# Minibinder designs against a Brassica reverse transcriptase zinc-binding domain-containing protein

Target sequence: MDIPTCLLCNLTGESRDHLYFDCSYSFDLWTLVASRCRIRLQRTWGITIAQMEMLSIQKPYRLLTLLSWQATMYWLWKERNDRHRSNTFRSVDSIFSQLDRQIRNKIQSFWRSNPTLASKMMQSWTDTTGTSPSS

Starting minibinder: MTSEERLRELAEELMRVIRAAGHEDEDDPVDYDDDGLPDLEYDLSPLFDDDEAFVRALRIITEMMDAMFEVQAERRRRQ

Structure prediction before any mutation:
């Protein structure tokens, strides 16, 4: 049996690096997330992990970046699996809307224990000026 | 080892990382979905005070996603 075509972009064969980074669908989602976290988007898993380990930014922004990274990986896998199981198809913008809600909800969960952290994370996430927090 | 065995070991290691950071006495086994793949909606809040442990957990989750890809490919070949 041939390797199945990527369920997200329908253009190339499915592989780990394609599914997560090279696929145009996945790259579009990462672009939106990276813009919100004000980080430079990387092209490979190894470089991305190294970037996350070496982030030299204040804790609220570092935590926001790590949460958003995990959420992005989760939503890409979920959409790919949902397409595999059924005829449910969501656009990048639809997935990002759900990811955005998930991130906002997670930030709000910190409010009782650490309102300063939650406030800085929410301000950073919702501020659309495009200013990089720097590395 | 099989991709399913690798996935199980990764899931168990993830729970150990989370438990160590949270110091929790009660720890449930990894939840699996209807296809027998781990549910990736883990509560990572115990890791928020330890950035290195957080990155380690994210790395483990990423490896789990890679293994889940391989498990599905292996199942497809058997069908």
């Amino acid at each position: 049996m041939d390797i199945p075509t990527c369920l997200l972009c329908n253009l190339t064969g499915e592989s780990r690096d394609h599914l997560y980074f090279d696929c145009s669908y996945s790259f579009d989602l990462w672009t939106l997330v990276a813009s919100r976290c004000r980080i430079r988007l990387q092209r490979t898993w190894g470089i991305t992990i190294a970037q996350m380990e070496m982030l030299s930014i204040q804790k609220p922004y570092r935590l926001l970046t790590l949460l958003s990274w995990q959420a992005t990986m989760y939503w890409l896998w979920k959409e790919r699996n949902d397409r595999h199981r059924s005829n449910t198809f969501r656009s990048v913008d639809s997935i990002f809307s759900q990811l955005d809600r998930q991130i906002r909800n997670k930030i709000q969960s910190f409010w009782r224990s650490n309102p300063t952290l939650a406030s800085k994370m929410m301000q950073s996430w919702t501020d659309t000026t495009g200013t990089s927090p720097s590395s | 080892m099989t991709s399913e065995e690798r996935l199980r070991e990764l899931a168990e290691e993830l729970m150990r990382v989370i438990r160590a950071a949270g110091h929790e006495d009660e720890d449930d086994p990894v939840d699996y979905d209807d296809d027998g793949l781990p549910d990736l909606e883990y509560d990572l809040s115990p890791l928020f005070d330890d950035d290195e442990a957080f990155v380690r957990a994210l790395r483990i989750i990423t490896e789990m996603m890679d293994a889940m890809f391989e498990v599905q490919a292996e199942r497809r070949r058997r069908q």

All structures and outcomes described here were predicted by computation, and none was measured.

## The binder's loop and second helix

Design 1 combined L40T and R76Q. In the starting template, loop residue Leu40 lay against target Tyr74 and made a backbone hydrogen bond to Gln70, while Arg76, in helix 2, touched target Pro4 near the like-charged Arg80. Predicted affinity was essentially unchanged. Thr40 only grazed target Tyr74 and Gln76 met His84, so reduced repulsion may have offset lost packing.

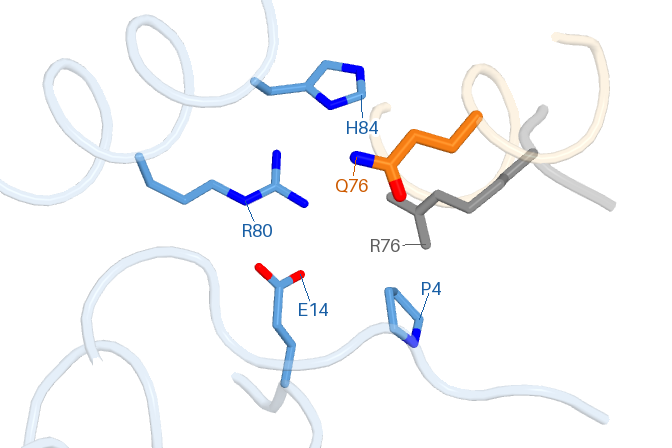
R76Q, with the old side chain gray, the new one orange, and target Pro4, Glu14, Arg80 and His84 blue. In every panel, a dashed line is a polar contact in that particular model; the text counts only contacts that most of the models share.

In design 2, D33Q replaced a salt-bridge partner of target Arg85, and M65F altered a residue touching target Tyr20, Met73 and Trp77. Predicted affinity stayed level. Gln33 had no lasting contact, and Phe65 kept those neighbors but lost a backbone hydrogen bond to Tyr20. A new bridge from binder Arg76 to target Glu14 perhaps compensated.

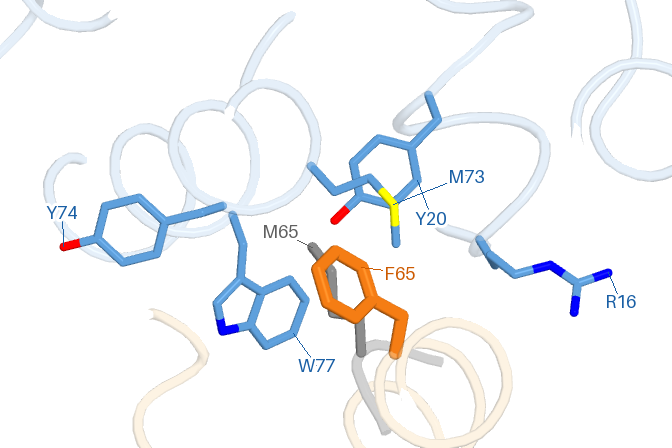
M65F beside target Tyr20, Met73 and Trp77.

Design 3 made L40F beside target Tyr74 and V55L beside target Glu53, leaving predicted affinity about the same. Phe40 reached target Trp77 as well as Tyr74 but lacked the bond to Gln70, and Leu55 still met Glu53. Extra hydrophobic bulk apparently offered little.

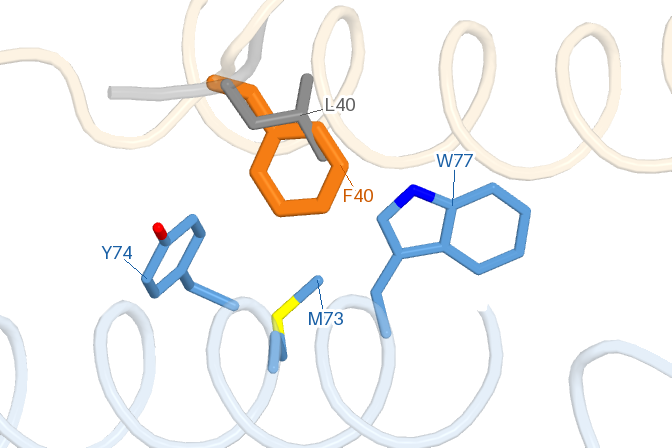
L40F near target Met73, Tyr74 and Trp77.

Design 4 paired L40R, again beside target Tyr74, with F48L, where the ring had rested on target Leu63, Leu67 and Phe110. Predicted affinity hardly moved. Arg40 found no stable partner and Leu48 lost target Leu67, suggesting that this pose depended little on the missing contacts.

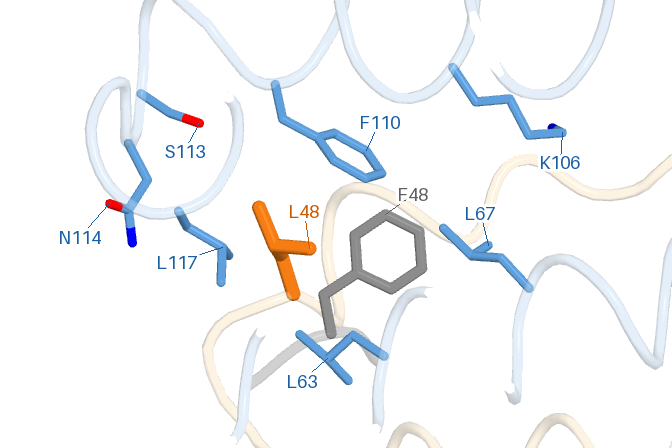
F48L among target Leu63, Leu67 and Phe110.

Design 5, with R59H and D66T, changed residues salt-bridged to target Glu53 and Arg16, respectively. Predicted affinity was similar to the template's. The binder shifted, and hydrogen bonds to the same partners may have stood in for both bridges.

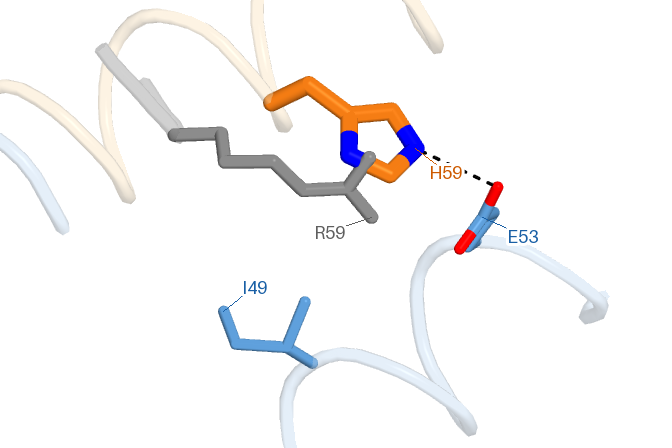
R59H with target Ile49 and Glu53.

In design 6, L40M altered the contact with target Tyr74, and Q72R replaced a glutamine hydrogen-bonded to target Arg80 and Asn81. No clear difference in predicted affinity followed. Both new side chains touched target Trp77, but Arg72 put positive charge near Arg80, possibly cancelling any benefit.

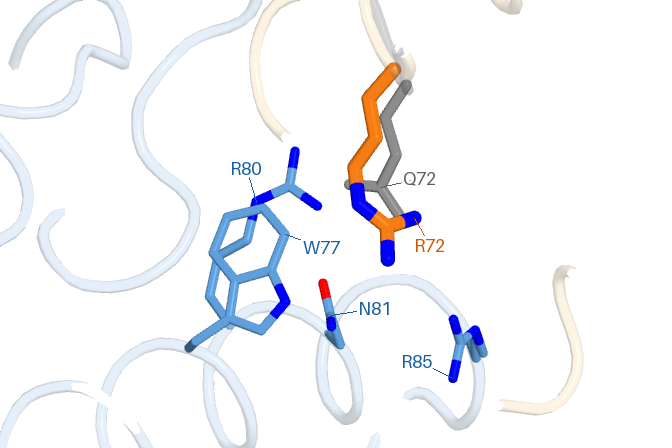
Q72R near target Trp77, Arg80 and Asn81.

Design 7 introduced D35N and D66E at aspartates paired with target Arg85 and Arg16. Predicted affinity held steady, so the starting sequence remained the template. Glu66 preserved its bridge, whereas Asn35 scarcely reached target Arg85, for which binder Asp33 may have sufficed.

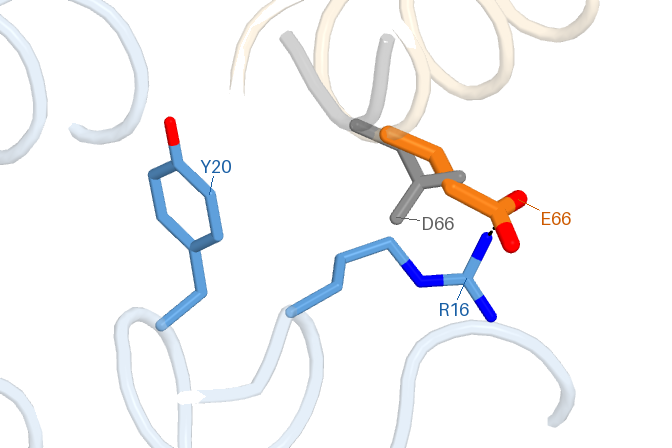
D66E beside target Arg16 and Tyr20.

## The start of helix 2 and the preceding loop

Design 8 carried Y42F and D51N. Tyr42 had no consistent target contact, and Asp51 formed a salt bridge with target Arg62. Predicted affinity was much higher, and this became the template. Phe42 made a backbone hydrogen bond to target Gln70, and Asn51 lay against and hydrogen-bonded to Arg62. Binder Val55, Ile61 and Phe69 gained contacts with target Met52, Met73 and Leu19, respectively. Closer hydrophobic packing along the helix may have contributed, although neither change could be credited alone.

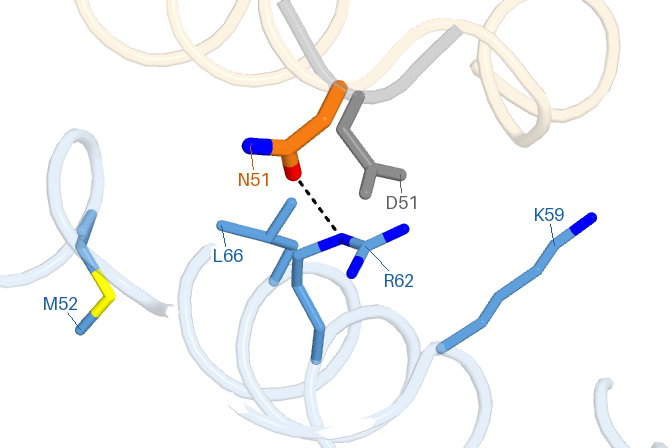
D51N among target Met52, Lys59, Arg62 and Leu66.

Design 9 added P38E and V55R. Pro38 had brushed target Trp77, and Val55 had touched target Met52, Glu53 and Leu66. The pair gave higher predicted affinity and entered the template. In a shifted pose, Arg55 formed a salt bridge with target Glu53, and Glu38 made backbone hydrogen bonds to target Trp77 and Asn81. Binder Leu37 settled against target Asn81 and His84, and binder Asp39 paired with Arg85. These gains plausibly outweighed the loss of the hydrogen bonds from binder Phe42 and Asn51.

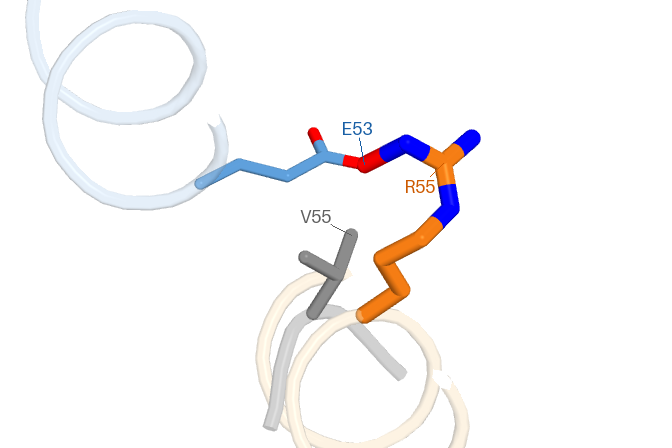
V55R beside target Glu53, with the previous binder superposed on the new pose.

Design 10 comprised L44M and F48M. Leu44 had touched target Trp69 and made a backbone hydrogen bond to Gln70, while Phe48 covered target Leu63, Leu66 and Leu67. Predicted affinity was much lower, and the template was retained. Met44 merely rested on target Gln70, Met48 missed Leu67, and binder Glu38 lost its backbone bonds. Flexible methionines probably anchored the loop less well than the branched and aromatic side chains.

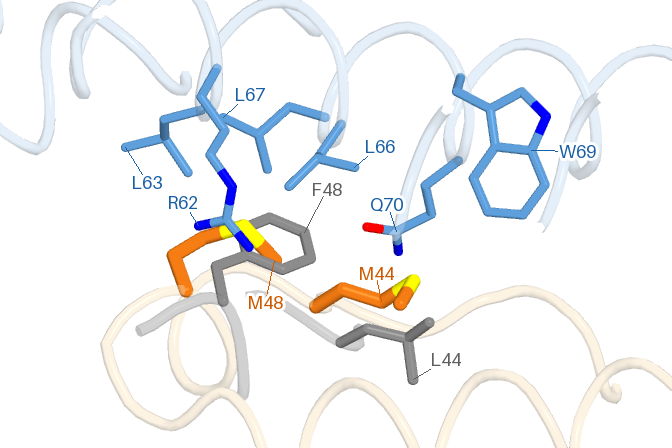
L44M and F48M with target Leu63, Leu66, Leu67, Trp69 and Gln70.

## Along helix 2 and across to the loop

Design 11 joined F42I to R76Q. Phe42 had lightly touched target Gln70 and Met73, and Arg76 now bridged to target Glu14 while contacting Pro4. With lower predicted affinity, the design was set aside. Ile42 only grazed target Gln70, and Gln76 only grazed Pro4. Losing the Glu14 bridge, which the starting template lacked, could explain the contrast with design 1, though F42I may also have mattered.

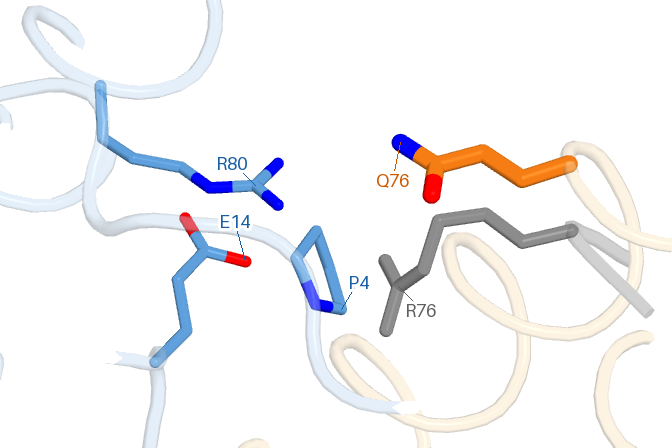
R76Q near target Pro4, Glu14 and Arg80.

In design 12, D33V removed an acid paired with target Arg85, and T62M replaced a threonine hydrogen-bonded to target Trp45 and, through a backbone bond, to Arg16. Predicted affinity came out lower, and neither change was kept. Val33 made no persistent contact, while Met62 touched target Arg16 and Trp45 without bonding to them. Binder Asp35 also lost its bridge to target Arg85. Nonpolar contact seemed a poor substitute for these polar interactions.

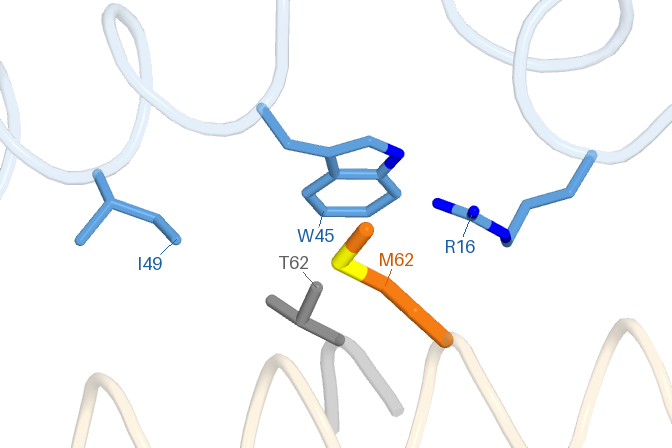
T62M among target Arg16, Trp45 and Ile49.

Design 13 made L58M and M65E. Leu58 had contacted target Ile49, Glu53 and Trp69, and Met65 sat among target Arg16, Tyr20, Trp45 and Trp77. Far lower predicted affinity left the template in place. Met58 lost target Glu53, and Glu65 hydrogen-bonded to Tyr20 but lost Arg16 and Trp77. The bridges from binder Asp33 and Asp35 to target Arg85 also disappeared. Burying a carboxylate among aromatic rings was a likely cost, although it was not tested separately.

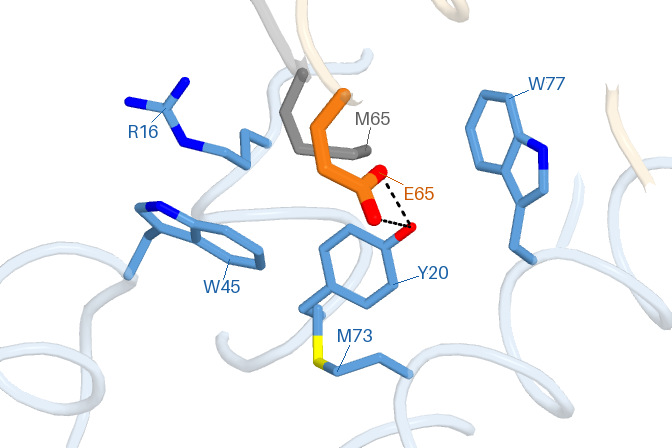
M65E with target Arg16, Tyr20, Trp45 and Trp77.

Design 14 combined D49E, at a salt bridge to target Lys59, with F54L, at a ring touching target Glu53 and Leu66. Its predicted affinity was lower, and it was not carried forward. Glu49 kept the bridge, but Leu54 reached only target Leu66, and binder Phe48 slipped off target Leu66 and Leu67. The pair may have loosened this hydrophobic cluster.

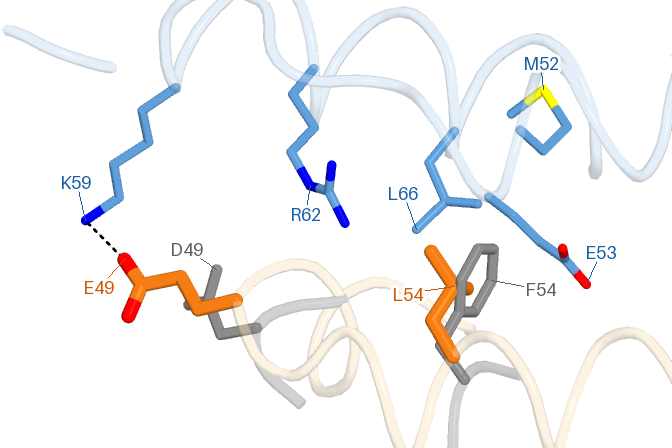
D49E and F54L near target Glu53, Lys59, Arg62 and Leu66.

Design 15 introduced N51D and M65L. Asn51 by now scarcely touched target Arg62, and Met65 still contacted target Arg16, Tyr20, Trp45 and Trp77. Predicted affinity was higher, making this the template. Asp51 restored the original salt bridge to target Arg62, and Leu65 kept all of methionine's partners except Trp77. The recovered charge pair, a good fit for leucine, or both could account for the gain.

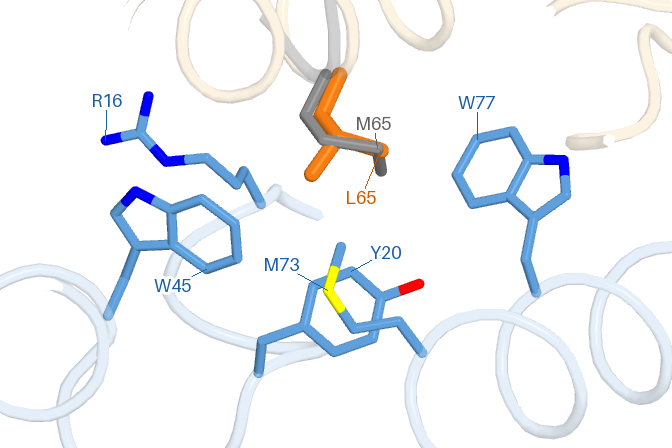
M65L with target Arg16, Tyr20, Trp45 and Trp77.

In design 16, D43W and D66Y replaced aspartates that made a hydrogen bond to target Gln70 and a salt bridge to target Arg16, respectively. The result was a much lower predicted affinity, and both changes were discarded. Trp43 had no stable partner, and Tyr66 lay against target Arg16 and Tyr20 without a charge pair. The binder moved, and its Leu37 lost contacts with target Asn81, His84 and Arg85. Large rings probably suited one or both polar sites poorly.

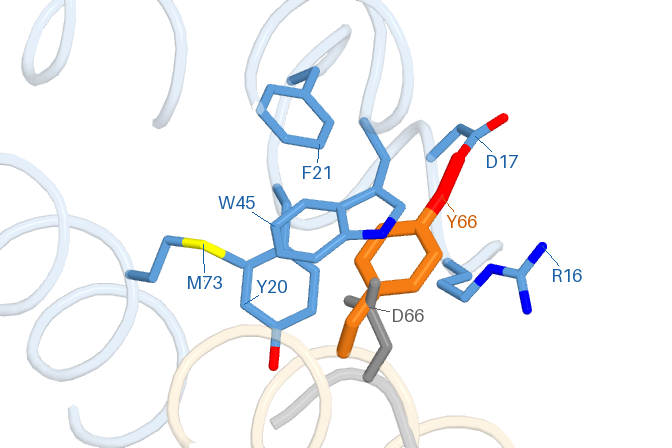
D66Y near target Arg16, Tyr20 and Trp45, with the previous binder superposed on the new pose.

## The whole interface

Design 15 was the best overall, with a confidently modelled interface and much higher predicted affinity than the start. It carried P38E, Y42F, V55R and M65L, position 51 having returned to aspartate.

Final sequence: MTSEERLRELAEELMRVIRAAGHEDEDDPVDYDDDGLEDLEFDLSPLFDDDEAFRRALRIITEMLDAMFEVQAERRRRQ

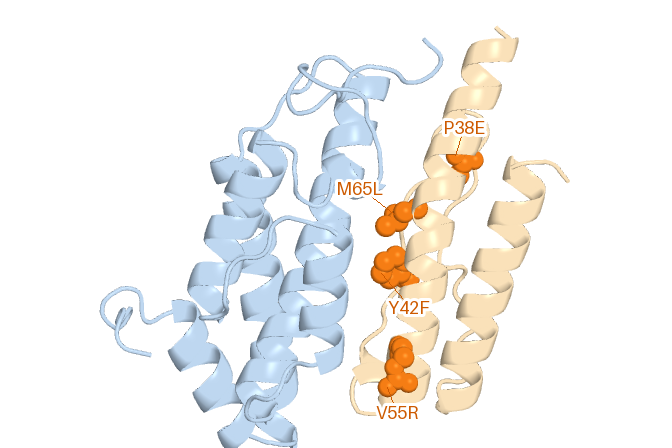
The final complex, with the target pale blue, the binder pale orange, and side chains differing from the start as orange spheres.

The predictions favored a hydrophobic center: binder Phe48 and Phe54 on the target's Leu63, Leu66 and Leu67 patch, leucines at binder 44 and 58 against target Trp69, and a nonpolar residue at binder 65 beside target Tyr20 and Trp45.

Around it, they favored complementary polar groups. Acids at binder 33, 35 and 39 faced target Arg85, those at 49 and 51 faced Arg62, and one at 66 faced Arg16. Binder Arg55 and Arg76 met target Glu53 and Glu14, while binder Glu38, Asp43 and Thr62 supplied hydrogen bonds. Binder position 40 tolerated varied side chains in the starting pose.

Because changes came in pairs, individual preferences remained inferences. The predictions disfavored designs with an acid at binder 65, methionines at 44 and 48, smaller replacements for Phe42 or Phe54, or bulky residues in place of Asp43, Thr62 or Asp66.